Designing a minibinder against a Thermoprotei flavin reductase

The starting design is a helical minibinder of 75 residues, set against a flavin reductase from Thermoprotei. All structures and changes in binding described here come from a computer model that assesses predicted interfaces, and none is measured.

Target sequence: MELADIFRDVMRRYPTGVTVVTSYLEGAPSGLTVNSFTSISIKPPTIGVFITTGSTGYRAIRSTGLYAVNILKHDQDWIAKRFSLDPPGKRFIDLRWFRSRVLGLPVISDSLAYIEAKVVSEIDIADHTLFVGEVVSAEILNDAEPLVYHMRTYKKV

Starting design: MRKFDFDEVLYNLNEWFEERYGPLSKGQRELLEEYVEEYLKDYEEYGGDENYDAFMEELIDDAAELVSSPDFLFQ

The binder's second helix lies along target Leu85, Pro87 and Lys90. Its third helix hydrogen-bonds to target Thr52 and Thr56 and forms salt bridges with Arg59 and Arg91. Its fourth helix and tail reach the target's Tyr149, Tyr154 and Arg12. Each step edits the parent, meaning the best design so far, and is compared with it.

1. What does P70I do, replacing a proline in the binder's fourth helix that rests against target Thr33, Val34, Asn35 and Tyr149 and hydrogen-bonds through its backbone to that tyrosine? Prediction: The variant is expected to be a much weaker binder and is dropped. The model cannot place it reliably, so its contacts are unknown. Proline's compact, rigid ring may both fit this spot and shape the start of the helix.

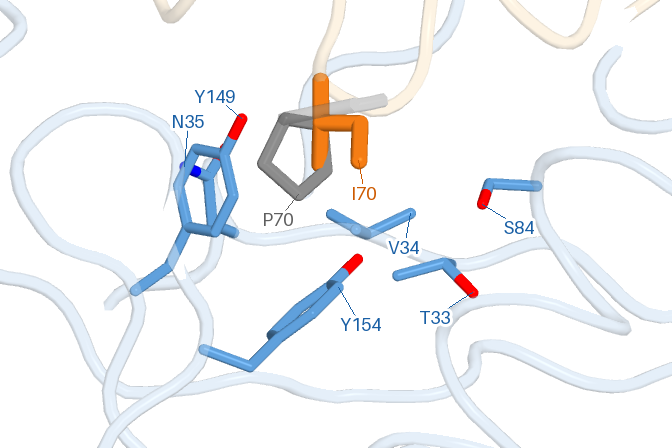
P70I, with the old side chain in gray, the new one in orange and target residues, including Thr33, Asn35 and Tyr149, in blue. Here and below, any dashes link polar atoms that lie close in one sampled model; only those that persist from model to model count as bonds in the text.

2. How does D62I fare, given that this third-helix aspartate hydrogen-bonds to target Thr56 and touches Pro88? Prediction: The edit is predicted to impair binding, and the starting design remains the parent. No dependable bound structure emerges, but a branched hydrocarbon plausibly cannot stand in for a small, charged group here.

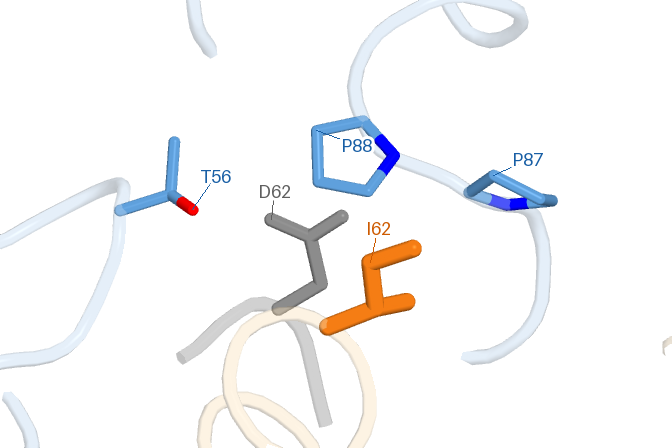
D62I beside target Thr56, Pro87 and Pro88.

3. What follows from S68D, at the end of the third helix, where serine makes hydrogen bonds with target Thr52? Prediction: This design is predicted to bind far more tightly and becomes the parent. Asp68 still bonds to Thr52, adds a hydrogen bond to target His128 and nestles against Leu32, Ile51 and Thr52. The carboxylate probably links polar groups that serine is too short to span. Elsewhere, binder Leu31 meets target Leu85, while hydrogen bonds to target Arg8 are lost.

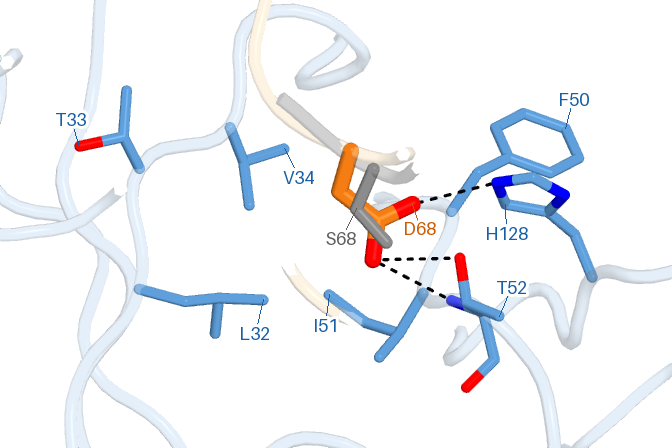
S68D among target Leu32, Ile51, Thr52 and His128.

4. Binder Glu65 touches target Leu32 and Thr56, bonds to the Gly57 backbone and pairs with Arg91, while binder Pro70 meets target Asn35 and Tyr149. What does E65H + P70L do? Prediction: The pair comes out far behind in the prediction, with no trustworthy placement on the target. Losing the negative charge or the proline ring could be responsible, and this step cannot separate the two.

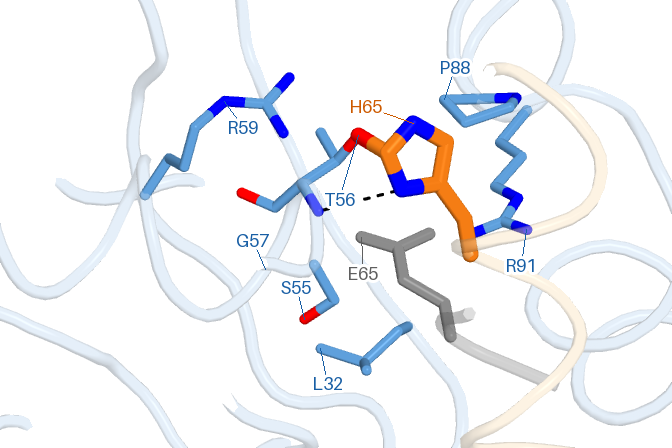
E65H with target Leu32, Thr56, Gly57 and Arg91.

5. What happens with L66V, which shortens a third-helix leucine lying against target Leu85? Prediction: The variant is predicted to bind more weakly and is set aside. Val66 only grazes target Ser84, and binder Asp71 loses its hydrogen bond to that serine. Valine seems too short to maintain the hydrophobic contact with Leu85.

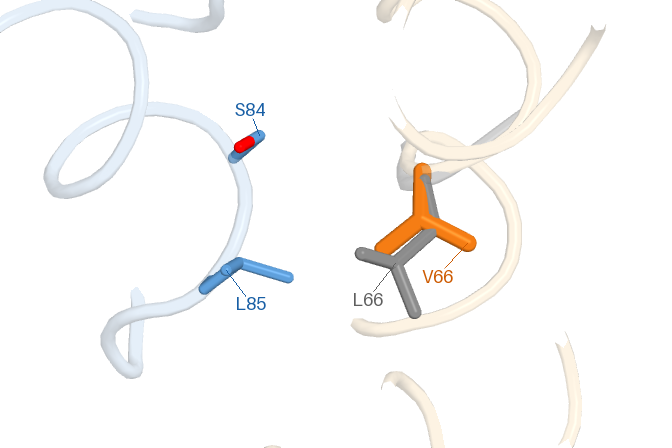
L66V near target Ser84 and Leu85.

6. In the second helix, binder Glu38 touches target Pro87 and forms a salt bridge with Lys90, while binder Glu65 engages target Leu32, Thr56, Gly57 and Arg91. How does E38N + E65D compare? Prediction: Together the edits are predicted to improve binding, and both are carried forward. Asn38 has no persistent partner, whereas Asp65 keeps Leu32 and the Arg91 salt bridge. Binder Asp71 gains a hydrogen bond to target Tyr149, and binder Gln75 settles against target Arg152. The shorter side chains may let the binder seat differently, though neither edit can be credited alone.

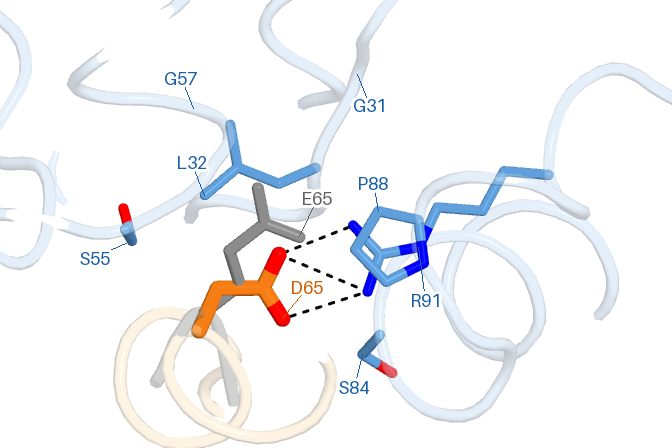
E65D with target Leu32, Gly57 and Arg91.

7. What comes of F74M, where the fourth-helix phenylalanine leans on target Met11 and its backbone bonds to Arg12? Prediction: The edit is predicted to be deleterious. Met74 keeps those contacts and also touches the target's Tyr149, but binder Asp65 loses its salt bridge and binder Gln75 lets go of target Arg152. A flexible chain may position this end of the binder less well than an aromatic ring.

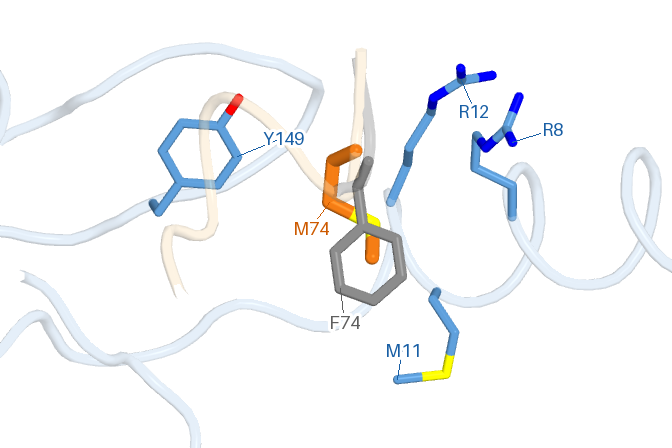
F74M with target Arg8, Met11, Arg12 and Tyr149.

8. Binder Ala64 only brushes target Thr52, and binder Pro70 sits against target Asn35 and Tyr149. What is the effect of A64G + P70V? Prediction: A much weaker binder is expected, so the parent stands. Gly64 makes only glancing contact, and Val70 has a backbone hydrogen bond to Tyr149 without proline's close fit. The missing ring is a likely cause, in line with the earlier edits there, but glycine may also loosen the third helix.

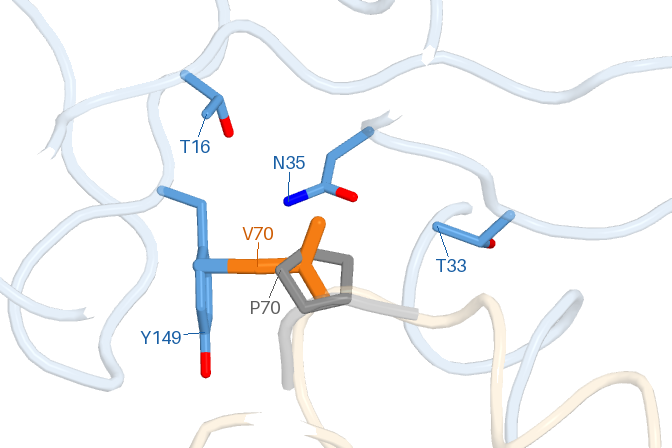
P70V with target Thr33, Asn35 and Tyr149.

9. How does Q75E work out at the binder's last residue, which lies against target Arg152 and bonds through its backbone to Arg12 and Arg152? Prediction: It comes out behind in the prediction. Glu75 forms a salt bridge with Arg152 but gives up the bond to Arg12, and binder Asp71 shifts from target Tyr149 to Ser84. A charge pair at a mobile chain end may not repay those losses.

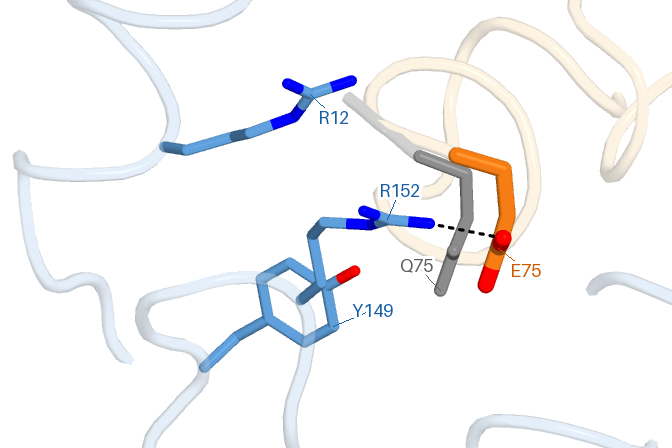
Q75E beside target Arg12, Tyr149 and Arg152.

10. What does Y39V do to the second helix, where this tyrosine rests on target Pro87? Prediction: The design is predicted to bind more weakly than the parent. Val39 still reaches Pro87, although binder Asp68 loses touch with target Leu32. Aromatic rings stack well on proline, and valine probably offers a poorer surface than tyrosine.

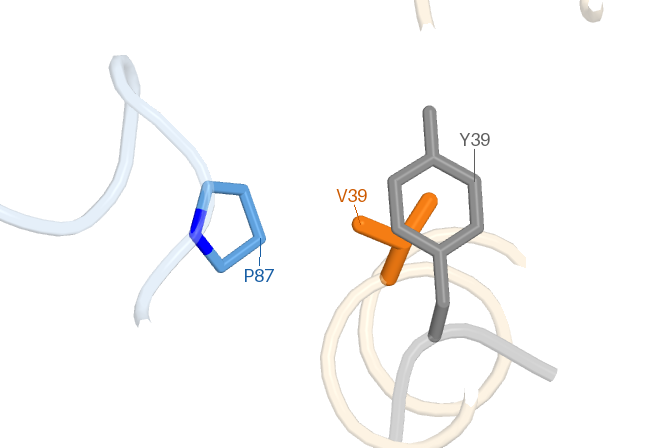
Y39V next to target Pro87.

11. What about D68G, which removes the side chain that touches target Leu32 and Ile51 and hydrogen-bonds to Thr52 and His128? Prediction: The edit is predicted to impair binding severely, and Asp68 stays. Gly68 merely skims target Asn35, Thr52 and His128, with none of the former hydrogen bonds. Together with step 3, this suggests that the aspartate anchors the interface.

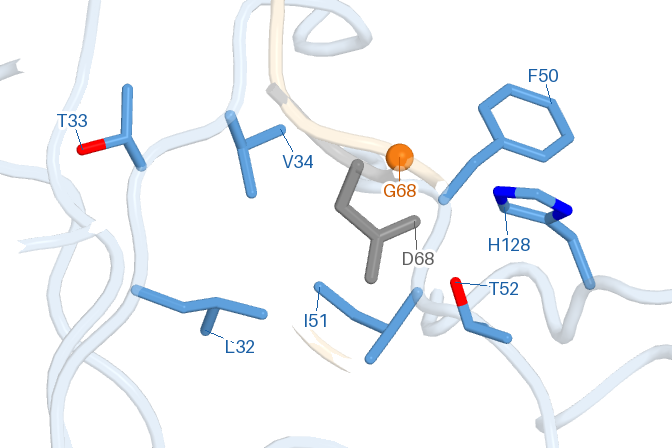
D68G among target Leu32, Ile51, Thr52 and His128.

12. How does V67I fare, enlarging a third-helix valine in faint contact with target Thr52 and His128? Prediction: The variant is expected to be a weaker binder. Ile67 makes the same faint contacts, and binder Gln75 no longer lies against target Arg152. The contacts do not clearly explain the result.

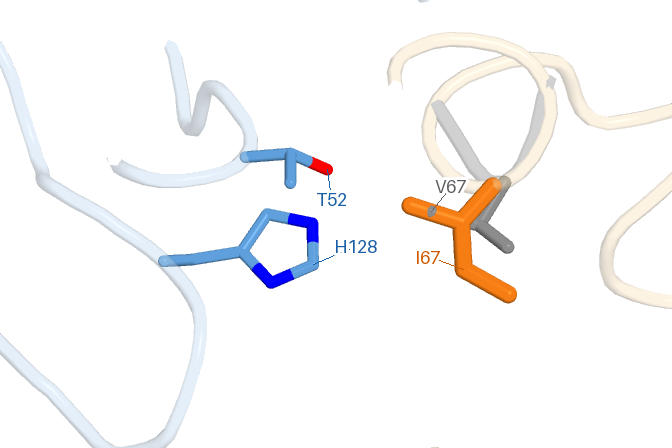
V67I near target Thr52 and His128.

13. What happens with I60V, at a third-helix position that has no lasting contact with the target? Prediction: The edit is predicted to be neutral and is not carried forward. Val60 also stays clear of the target, so this small trim presumably leaves the interface as it is.

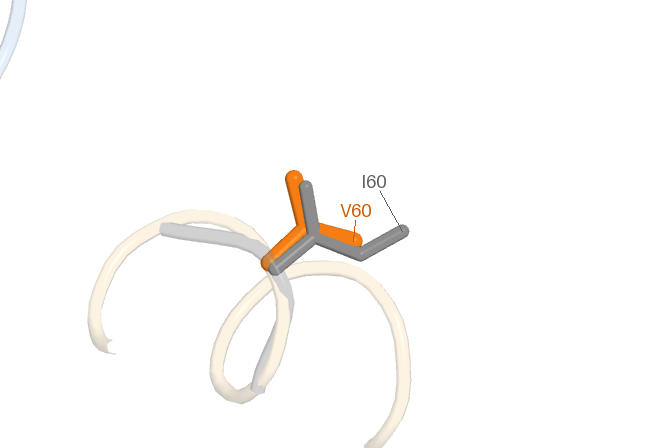
I60V, with no target residue near enough to be drawn.

14. What does D62Q do, now that this aspartate lies against target Pro87 and Pro88? Prediction: The design comes out far behind in the prediction. Gln62 keeps Pro88 but loses Pro87. Since polar glutamine and nonpolar isoleucine both fall short, the position probably depends on aspartate's charge or particular shape.

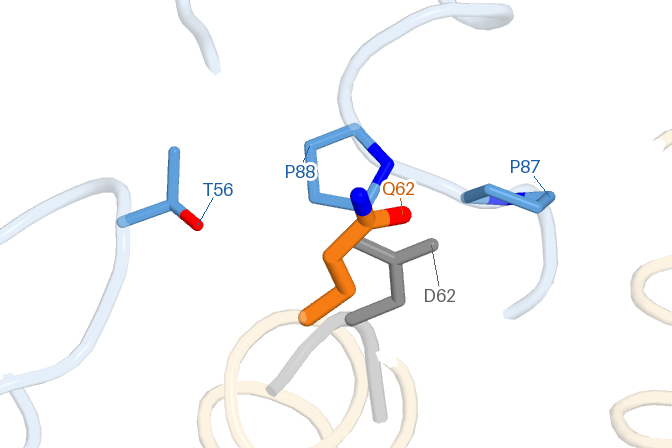
D62Q beside target Thr56, Pro87 and Pro88.

15. Along the second helix, binder Leu31 meets target Leu85 and binder Tyr39 meets target Pro87. How does L31F + Y39F compare? Prediction: The combination is predicted to be strongly deleterious. Phe31 touches target Ser84 and Leu85, while Phe39 hardly reaches Pro87. Binder Leu66 loses Leu85, and binder Asp65 loses its salt bridge. Added bulk at position 31 or the missing hydroxyl at 39 could shift the helix, and their shares are unknown.

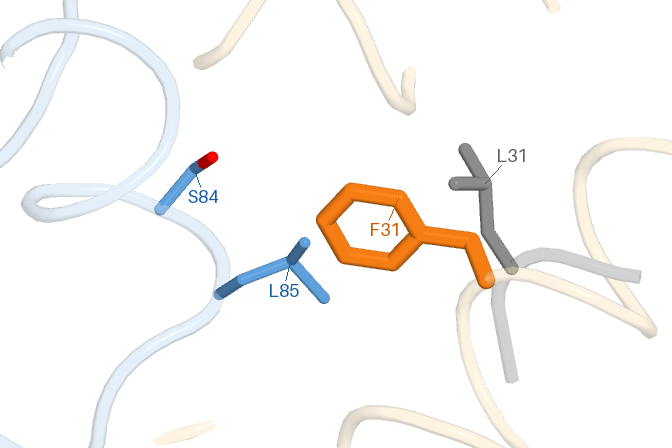
L31F near target Ser84 and Leu85.

16. What follows from Y35H, where the second-helix tyrosine presses against target Leu85? Prediction: The variant is predicted to bind far more weakly. His35 hydrogen-bonds to the Leu85 backbone in place of that packing, and binder Asp68 and Ser69 lose contact with target Leu32 and Thr33, respectively. The smaller, more polar ring probably covers the leucine poorly.

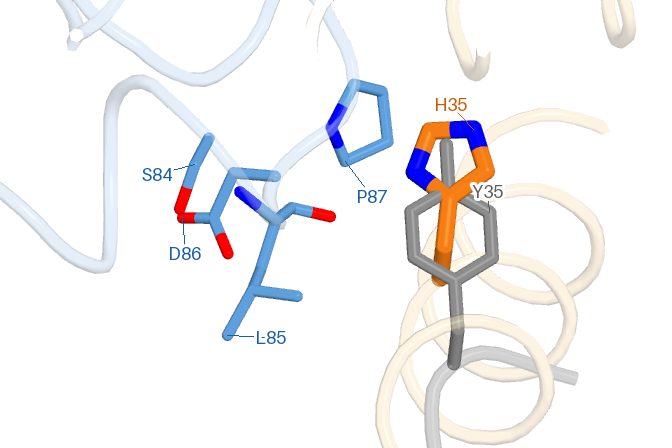
Y35H with target Ser84, Leu85, Asp86 and Pro87.

17. What is the effect of D61W, replacing a third-helix aspartate that forms a salt bridge with target Arg59? Prediction: It comes out about level in the prediction, and the parent is retained. Trp61 lies against target Gly54 and Ser55, and its backbone hydrogen-bonds to Thr56. These gains may roughly offset the loss of the salt bridge and of some packing elsewhere.

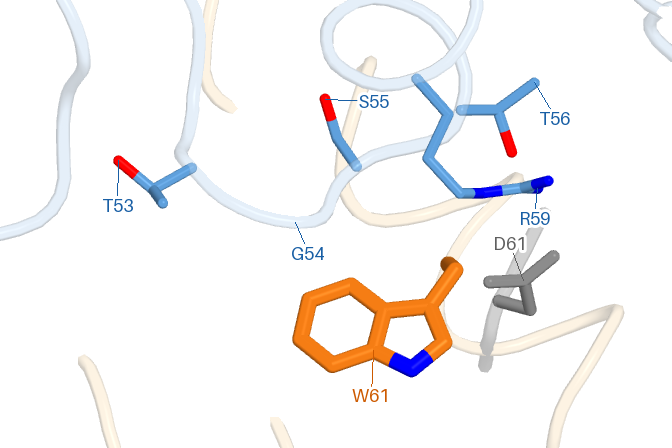
D61W with target Gly54, Ser55, Thr56 and Arg59.

18. How does D65Y work out, where aspartate touches target Leu32 and pairs with Arg91? Prediction: This is expected to be a far weaker binder, and the model finds no reliable way to seat it. A large, uncharged ring may not fit a site that accommodates either acidic side chain.

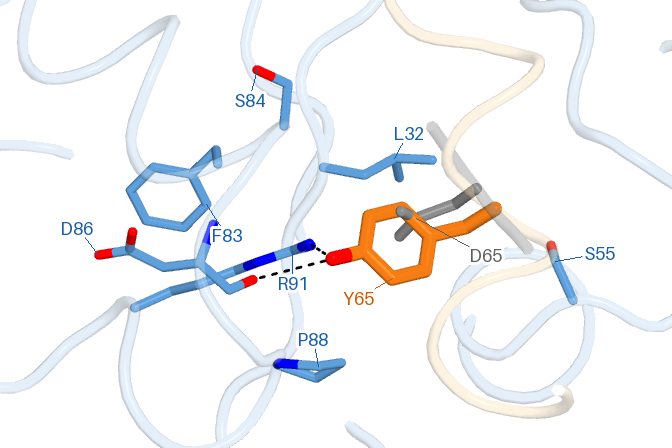
D65Y among target Leu32, Ser84, Pro88 and Arg91.

19. What does D61I do, replacing the aspartate paired with target Arg59? Prediction: The edit is predicted to be beneficial and is kept. Ile61 fits against target Ser55, Thr56 and Arg59, and its backbone hydrogen-bonds to Thr56. Binder Asn38 and Asp42 gain contact with target Pro87, and binder Glu45 pairs with target Lys90, although the salt bridge from binder Asp65 to target Arg91 is lost. Isoleucine may match this surface more closely than tryptophan, which makes the same backbone bonds without a net gain.

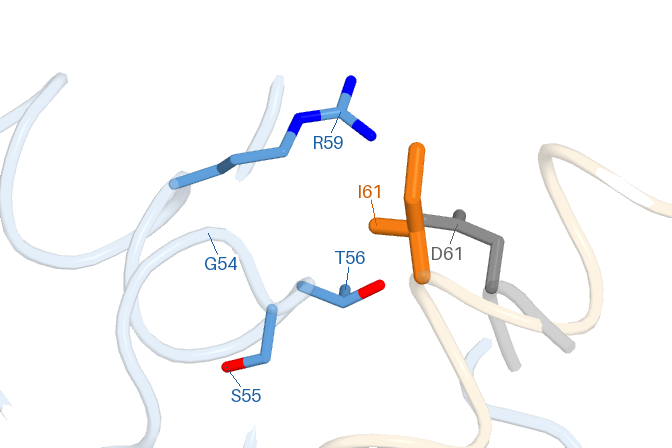
D61I with target Ser55, Thr56 and Arg59.

The best design overall carries E38N + D61I + E65D + S68D. It is predicted to bind far more tightly than the starting design, and its interface is modelled with confidence.

Final design: MRKFDFDEVLYNLNEWFEERYGPLSKGQRELLEEYVENYLKDYEEYGGDENYDAFMEELIIDAADLVDSPDFLFQ

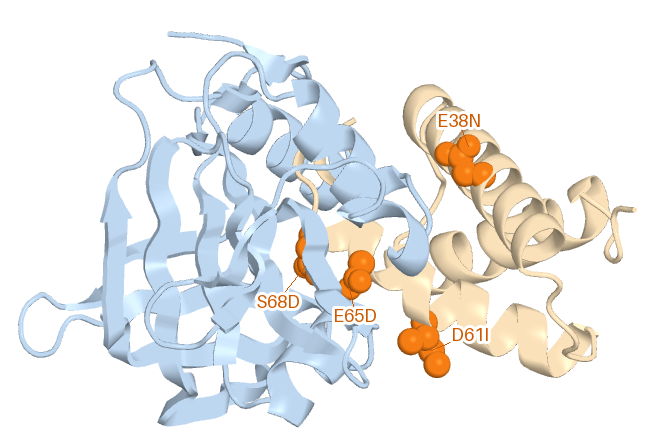
The whole final complex, with the target in pale blue, the binder in pale orange and the side chains that differ from the start as orange spheres.

Against this target, the predictions favor a third helix with short acidic side chains. The clearest case is binder Asp68, which links target Thr52 and His128. Aspartate is also preferred to isoleucine or glutamine at binder position 62, beside target Pro88. It suits binder position 65, beside target Leu32, although its advantage over glutamate appears only together with E38N. At binder position 61, isoleucine lying along target Ser55, Thr56 and Arg59 is favored over a salt-bridging aspartate, while tryptophan brings no gain.

Around that helix, the predictions favor well-fitted nonpolar surfaces: binder Leu31, Tyr35 and Leu66 near target Ser84 and Leu85, binder Tyr39 on target Pro87, binder Pro70 against target Asn35 and Tyr149, and binder Phe74 on target Met11. In the binder, they argue against replacing Pro70, putting a bulky ring at 65, removing the side chain at 68, enlarging Val67, or shrinking the residues at 35, 39, 66 and 74. A new hydrogen bond or salt bridge, as with Y35H or Q75E, is not enough to improve predicted binding when existing contacts are given up for it.